User: Which surface of the target does this nanobody cover? The target is an HTH hxlR-type domain-containing protein from Bacteroidota.

Target: MSTKIKEHSSNAHNLRVLADHCQVNEVLKSIGPRWKMQILFCISKEVYQFSRLKKVFPSISDQILGKRLCELVKENLTVKNEIPDTVPLQYKYEVTAKGMALLEIVQQLHLWGLKDWNINR

Starting nanobody: EVQLLESGGGEVQPGGSLRLSCAASGFTFEYYVMSWYRQAPGKQREWVSTIGQLGLTSYAESVKGRFTISRDNAKNTLYLQMSSLRAEDTAVYYCAKTKGGFFQWGFGSSANDYWGQGTLVTVKP

Structure prediction before any mutation:
């Protein structure tokens, strides 16, 4: 259950261990992979099929796009559903409530970075 | 290719209102964070307001409560509703588009790659 919280070894070793198990750092690792949050955003804008996403991101490989979509499903940020009455069977991705909440947090981070923090004069 | 065209500026009395528009073309408007900046005569360009792709907004303290940024993604248009205007709001107002696509990190005004030509707002004494 519990991971390493603290070790009383060398100072550098302790800091490295703490950084590896930080809860915030785990969230950052989840959202940091290239294309991942952009794909989630596109799905929220109804660009929800693999072929359509490939057109939006022409430089992404099929292998990487597939990996990102799998991560999004595994993390409950999207769900993958069959599109009824398609031949051959087609699928769509839909953003969950968790995924929408995450997109809003990521947008706050984006706006935080864009704000002019030099505003006192 | 990318074009930003501001309009809606003019002369107004203190306490008055104006609505600025920025017509955007040459990119997928809804994918980008958009901002308003202004430049008063003899001063540096300053940030006014920003609106994100999901509708979150932020404002400079000097305009908070008086200005409202909005966007109409169907019309590729950014707006700035200005009310309770003051003499210090006199400036050329610029529309700006952020660099890159969705959730691209940037800091300060260097985060923008395209600017409109501006629209003049004059608040008469």
């Amino acid at each position: 259950m519990s991971t390493k919280i603290k070790e009383h070894s060398s100072n550098a070793h302790n800091l490295r261990v703490l950084a590896d198990h930080c809860q915030v750092n785990e969230v950052l690792k989840s959202i940091g992979p290239r294309w991942k949050m952009q794909i989630l955003f596109c799905i929220s804008k109804e660009v929800y099929q693999f072929s359509r996403l490939k057109k939006v991101f022409p430089s992404i490989s099929d292998q990487i796009l597939g990996k990102r979509l799998c991560e999004l499903v595994k993390e409950n940020l999207t769900v993958k559903n069959e599109i009824p009455d398609t031949v051959p069977l087609q699928y769509k991705y839909e953003v969950t409530a968790k995924g929408m909440a995450l997109l809003e947090i990521v947008q706050q981070l984006h706006l935080w970075g864009l704000k002019d923090w030099n505003i006192n004069r | 290719e990318v074009q930003l065209l501001e309009s809606g500026g003019g002369e107004v009395q203190p306490g008055g209102s104006l609505r600025l528009s920025c017509a955007a073309s040459g990119f997928t408007f809804e994918y980008y964070v958009m901002s308003w900046y202004r430049q008063a005569p003899g001063k540096q360009r300053e940030w006014v307001s920003t609106i994100g792709q999901l509708g979150l907004t932020s404002y400079a303290e000097s305009v908070k409560g008086r200005f409202t940024i909005s966007r109409d993604n169907a019309k590729n248009t950014l707006y700035l509703q200005m009310s309770s205007l003051r003499a210090e709001d006199t400036a050329v107002y610029y529309c700006a588009k952020t660099k890159g696509g969705f959730f691209q990190w940037g800091f300060g005004s260097s985060a923008n790659d395209y600017w409109g030509q501006g629209t003049l707002v004059t608040v008469k004494p």

Model: It covers a largely helical surface, running from target Leu103 to Leu114 and into the following loop, plus a patch around Phe41. Numbering is sequential along each chain, not by an antibody scheme. All structures and outcomes here are computed rather than measured.

User: Binder Gln53, in CDR2, touches target Phe41 and hydrogen-bonds to Gln107. Would Gln53Ala make a stronger or weaker binder?

Model: Neither; predicted binding is comparable. Alanine still meets target Phe41 and bonds to Gln107 through its backbone, so the glutamine side chain seems dispensable.

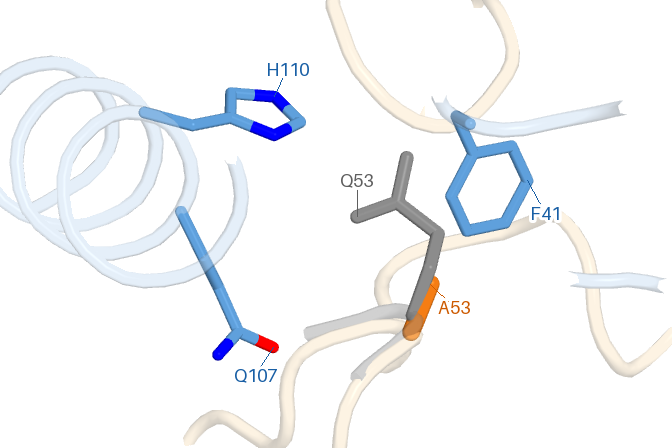
Gln53Ala, old side chain gray and new orange, with target Phe41, Gln107 and His110 in blue. Throughout, dashed lines are the polar contacts of just the one model drawn; the description keeps to bonds found in a majority of the models.

User: Binder Phe102, in CDR3, rests against target Gln38, Phe41, Cys42, Val56 and Phe57. I only have budget for improvements. Does Phe102Tyr qualify?

Model: It doesn't; predicted binding is flat. Tyrosine keeps all those partners except Phe57, suggesting the patch tolerates a hydroxyl without rewarding it.

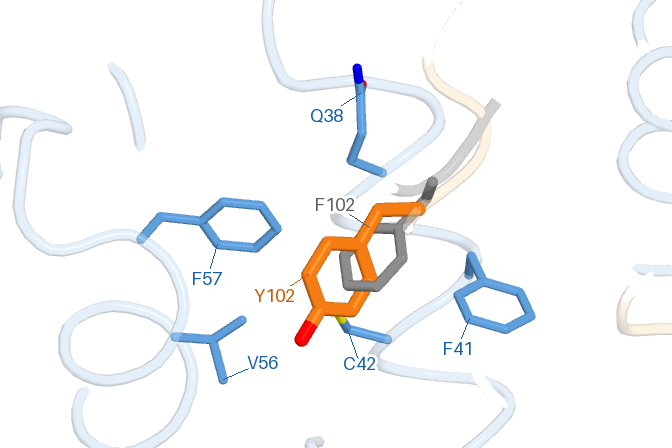
Phe102Tyr with target Gln38, Phe41, Cys42, Val56 and Phe57.

User: Binder Gly52 grazes target Gln107 and Leu111, while binder Thr98 touches target Leu114. Would Gly52Leu with Thr98Tyr be a gain or a loss?

Model: Neither, as modelled. The leucine lies against target Gln107, His110 and Leu111, and the tyrosine keeps Leu114. Binder Trp47 loses target Lys115 and Asp116, perhaps offsetting the added packing.

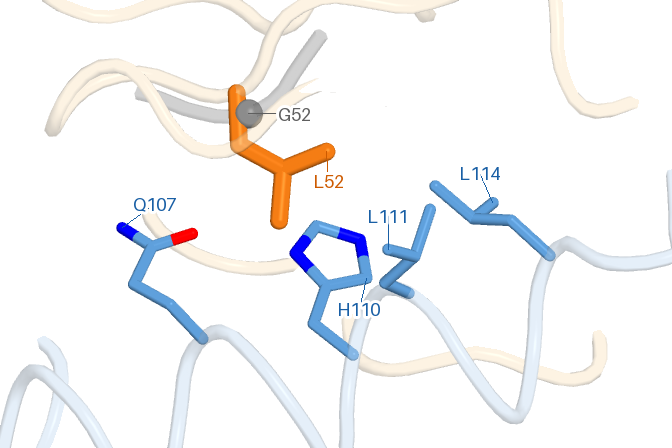
Gly52Leu with target Gln107, His110, Leu111 and Leu114.

User: In CDR3, Phe103 contacts target Phe41, Leu103, Val106 and Gln107, and binder Gly106 skims target Gly113 and Leu114. What would you expect from Phe103Ile with Gly106Thr?

Model: Expect roughly unchanged binding. Isoleucine touches only target Met37 and Val106, and threonine stays peripheral. Binder Phe102 takes up target Leu103, Val106 and Gln107, which may compensate.

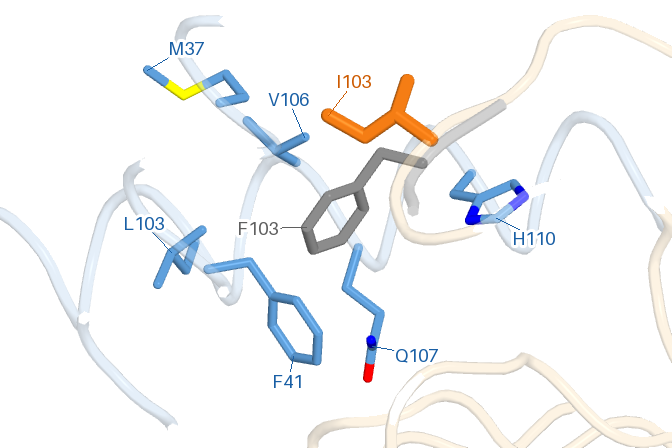
Phe103Ile with target Met37, Phe41, Leu103, Val106 and Gln107.

User: Is Phe103Leu alone, removing that same ring, deleterious?

Model: No, it is predicted to be neutral. Leucine meets target Gln38, Val106 and His110. Binder Phe102 again picks up target Leu103 and Val106, so these neighbours appear able to share the hydrophobic patch in different ways.

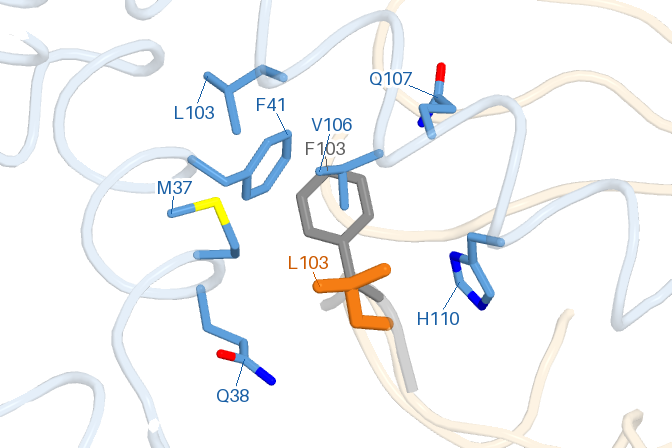
Phe103Leu with target Gln38, Phe41, Val106 and His110.

User: Binder Leu56, in CDR2, lies against target Gln107 and Gln108, its backbone bonded to Gln107. Does Leu56Tyr hurt?

Model: No, computed binding is essentially unchanged, and the start remains the running best. Tyrosine keeps those contacts and hydrogen-bonds to target Glu104. That bond may merely replace bonds to water.

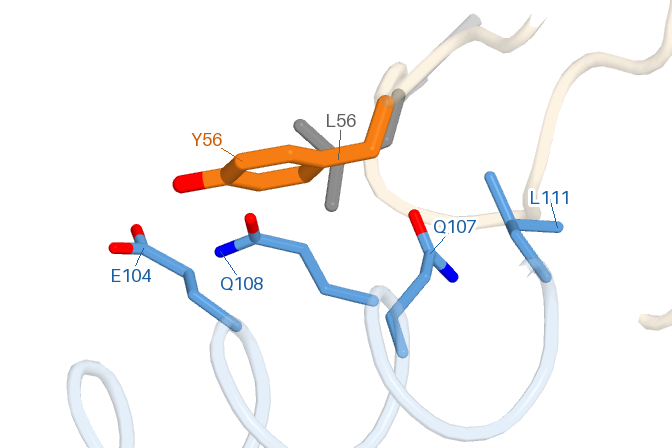
Leu56Tyr with target Glu104, Gln107, Gln108 and Leu111.

User: Back at binder Gln53, beside target Phe41 and Gln107, would you call Gln53Tyr stronger or weaker?

Model: Stronger, by prediction, and it becomes the running best. Tyrosine contacts target Phe41, Gln107 and His110, hydrogen-bonding to His110 and, through its backbone, to Gln107. It probably fills this partly nonpolar site better than glutamine or alanine.

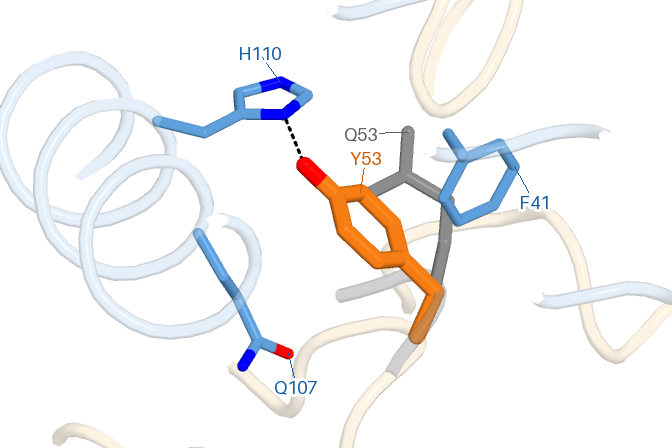
Gln53Tyr with target Phe41, Gln107 and His110.

User: Binder Leu54 now touches target Leu103, Glu104 and Gln107. Binder Trp105 touches target Val106 and Leu109 and hydrogen-bonds to His110. Does Leu54Gln with Trp105Thr earn a place in my budget?

Model: It doesn't; predicted binding goes down. Glutamine retains target Leu103 and a backbone bond to Gln107, while threonine finds no lasting partner. Lost hydrophobic packing is the likely cause, though neither mutation can be blamed individually.

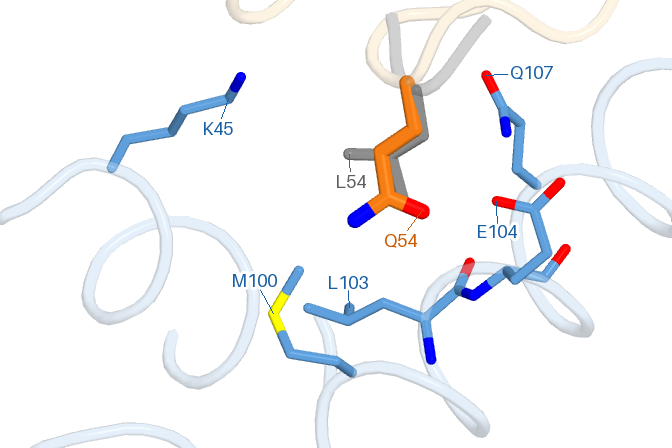
Leu54Gln with target Leu103, Glu104 and Gln107.

User: Binder Tyr53 holds target Phe41, Gln107 and His110. Would Tyr53Leu be a gain or a loss?

Model: A predicted gain, and the new running best. Leucine gives up target His110 but keeps Phe41 and the backbone bond to Gln107, while binder Leu54 regains target Phe41. Alanine has the same partners without the benefit, so leucine's size and shape may be what matters.

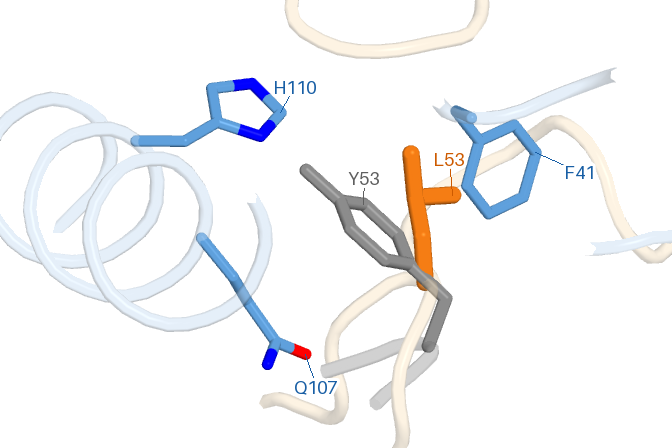
Tyr53Leu with target Phe41, Gln107 and His110.

User: Binder Gly55 makes a backbone hydrogen bond to target Gln107. What should I expect from Gly55His?

Model: Expect weaker binding, likely. The bond survives, so contacts don't explain the drop. This stretch of CDR2 may need a backbone shape that glycine adopts more easily.

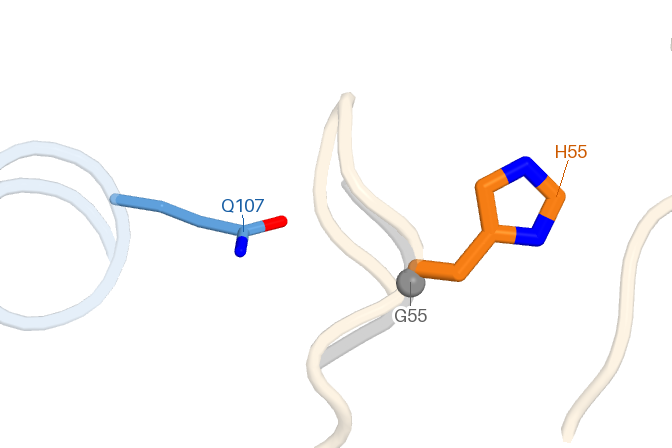
Gly55His with target Gln107.

User: Neither Ser58 in CDR2 nor Gly101 in CDR3 touches the target consistently. Is Ser58Asp with Gly101Arg deleterious?

Model: No; it is predicted to be advantageous, and both mutations join the running best. Aspartate forms a salt bridge with target Lys115, and arginine hydrogen-bonds to the backbone of target Val56. Either or both of these polar links could be responsible.

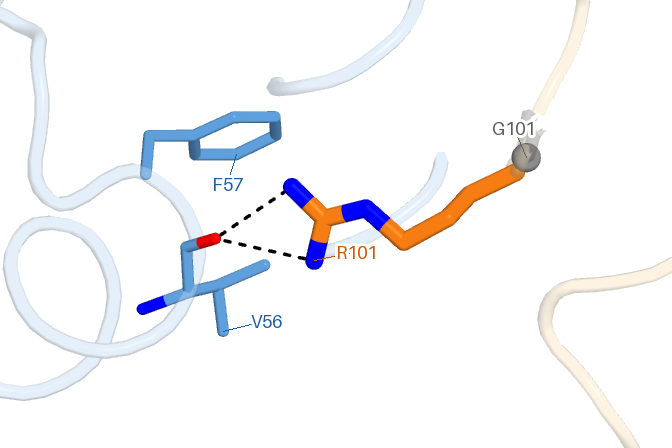
Gly101Arg with target Val56 and Phe57.

User: Binder Asp58 now pairs with target Lys115. Does Asp58Ala hurt?

Model: Yes, it hurts predicted binding. Alanine only brushes target Leu111, and the salt bridge is gone. Since binder Arg101 is still present, this mutant suggests that the aspartate contributes in its own right.

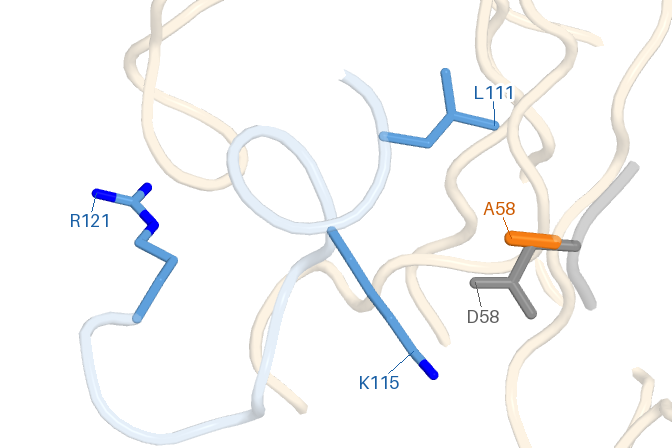
Asp58Ala with target Leu111, Lys115 and Arg121.

User: Binder Leu53 touches target Phe41, and binder Leu56 touches target Gln107, Gln108 and Leu111. Both backbones bond to Gln107. Would Leu53Phe with Leu56Val be stronger or weaker?

Model: Weaker, as modelled. Phenylalanine keeps target Phe41 but loses its backbone bond, while valine keeps its contacts and adds target Glu104. The ring may unsettle the loop, but the two effects can't be separated here.

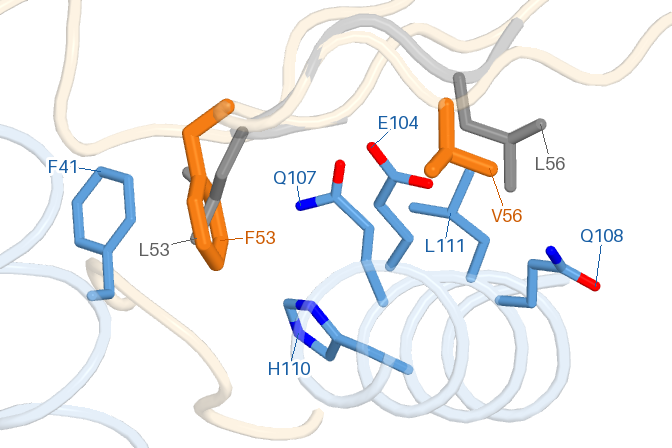
Leu53Phe and Leu56Val with target Phe41, Glu104, Gln107, Gln108 and Leu111.

User: Binder Gly52 still only skims target Gln107 and Leu111. Does Gly52Ile qualify as an improvement?

Model: It doesn't; computed binding falls. Isoleucine presses against both, but binder Leu53 loses its backbone bond to target Gln107. Leucine is tolerated here in the earlier double mutant, so isoleucine's branching near the backbone, or the changed neighbours, may cause crowding.

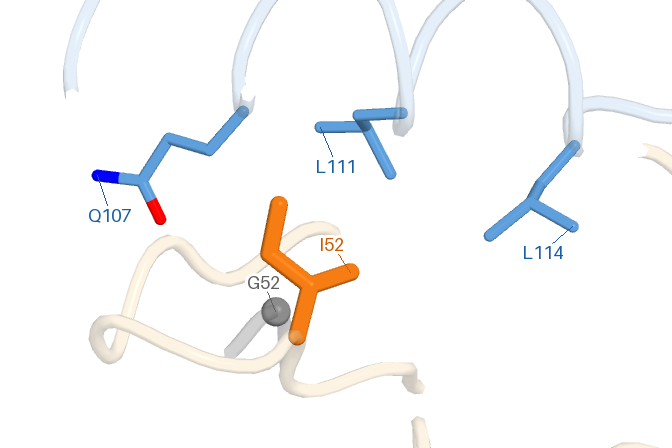
Gly52Ile with target Gln107, Leu111 and Leu114.

User: Binder Leu56 lies across target Gln107, Gln108 and Leu111. Would Leu56His be a gain or a loss?

Model: A predicted loss. Histidine keeps the same partners and backbone bond, so contacts leave it unexplained. With tyrosine tolerated earlier, histidine's greater polarity seems a likelier cause than its ring.

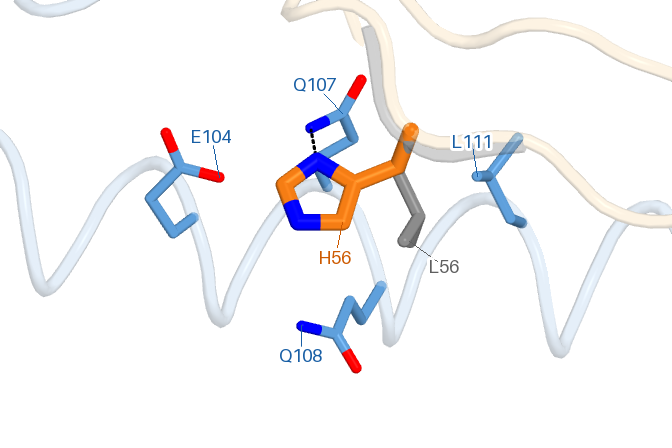
Leu56His with target Glu104, Gln107, Gln108 and Leu111.

User: Binder Asp58 pairs with target Lys115, and binder Gly108 shares a backbone-to-backbone hydrogen bond with target Leu114. What would you expect from Asp58Glu with Gly108Lys?

Model: Expect roughly unchanged binding, so the running best stands. Glutamate keeps the salt bridge and reaches target Leu111, while lysine makes no stable contact. New packing, including binder Trp105 against target His110 and Leu114, may balance the lost bond.

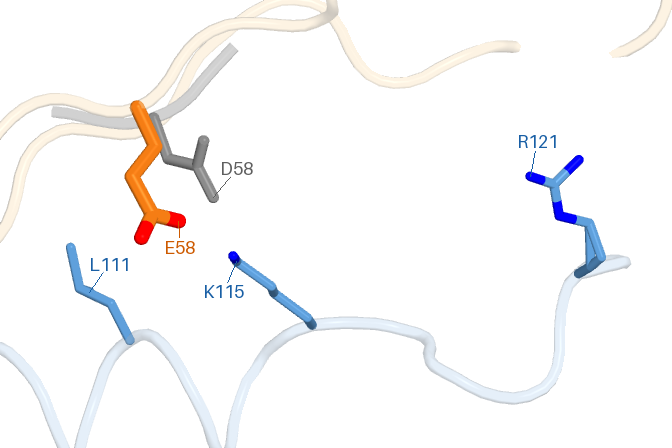
Asp58Glu with target Leu111, Lys115 and Arg121.

User: Which design is best overall, and what does this target want?

Model: The best carries Gln53Leu, Ser58Asp and Gly101Arg. It is predicted to bind far better than the start, with a confidently modelled interface.

Its sequence: EVQLLESGGGEVQPGGSLRLSCAASGFTFEYYVMSWYRQAPGKQREWVSTIGLLGLTDYAESVKGRFTISRDNAKNTLYLQMSSLRAEDTAVYYCAKTKGRFFQWGFGSSANDYWGQGTLVTVKP

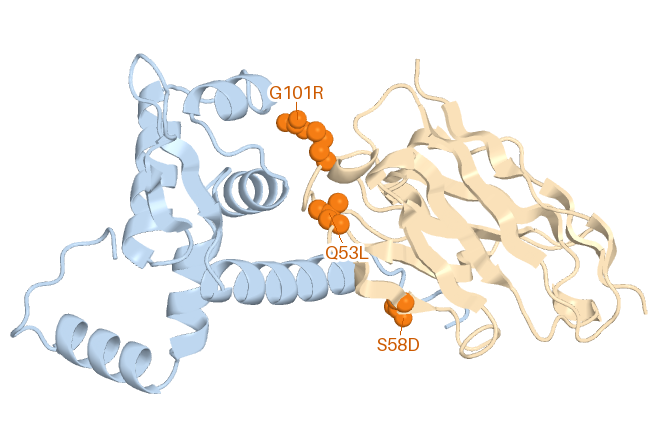
The whole final complex, target pale blue and binder pale orange, with side chains that differ from the start as orange spheres.

The predictions favor a CDR2 whose backbone, from binder positions 53 to 56, hydrogen-bonds to target Gln107. Leucines at binder 53, 54 and 56 cover the nonpolar surface of target Phe41, Leu103 and Leu111, and an acidic side chain at binder 58 pairs with target Lys115.

In CDR3, they favor bulky, mostly nonpolar side chains at 102 and 103 around target Phe41 and Val106, with some freedom in their identity. Binder Arg101 reaches the target backbone, although its separate value is unknown.

They argue against histidine at binder 55 or 56, isoleucine at 52 and alanine at 58, and against pairing Leu54Gln with Trp105Thr or Leu53Phe with Leu56Val. Glycine remains the safest choice at binder 52 and 55.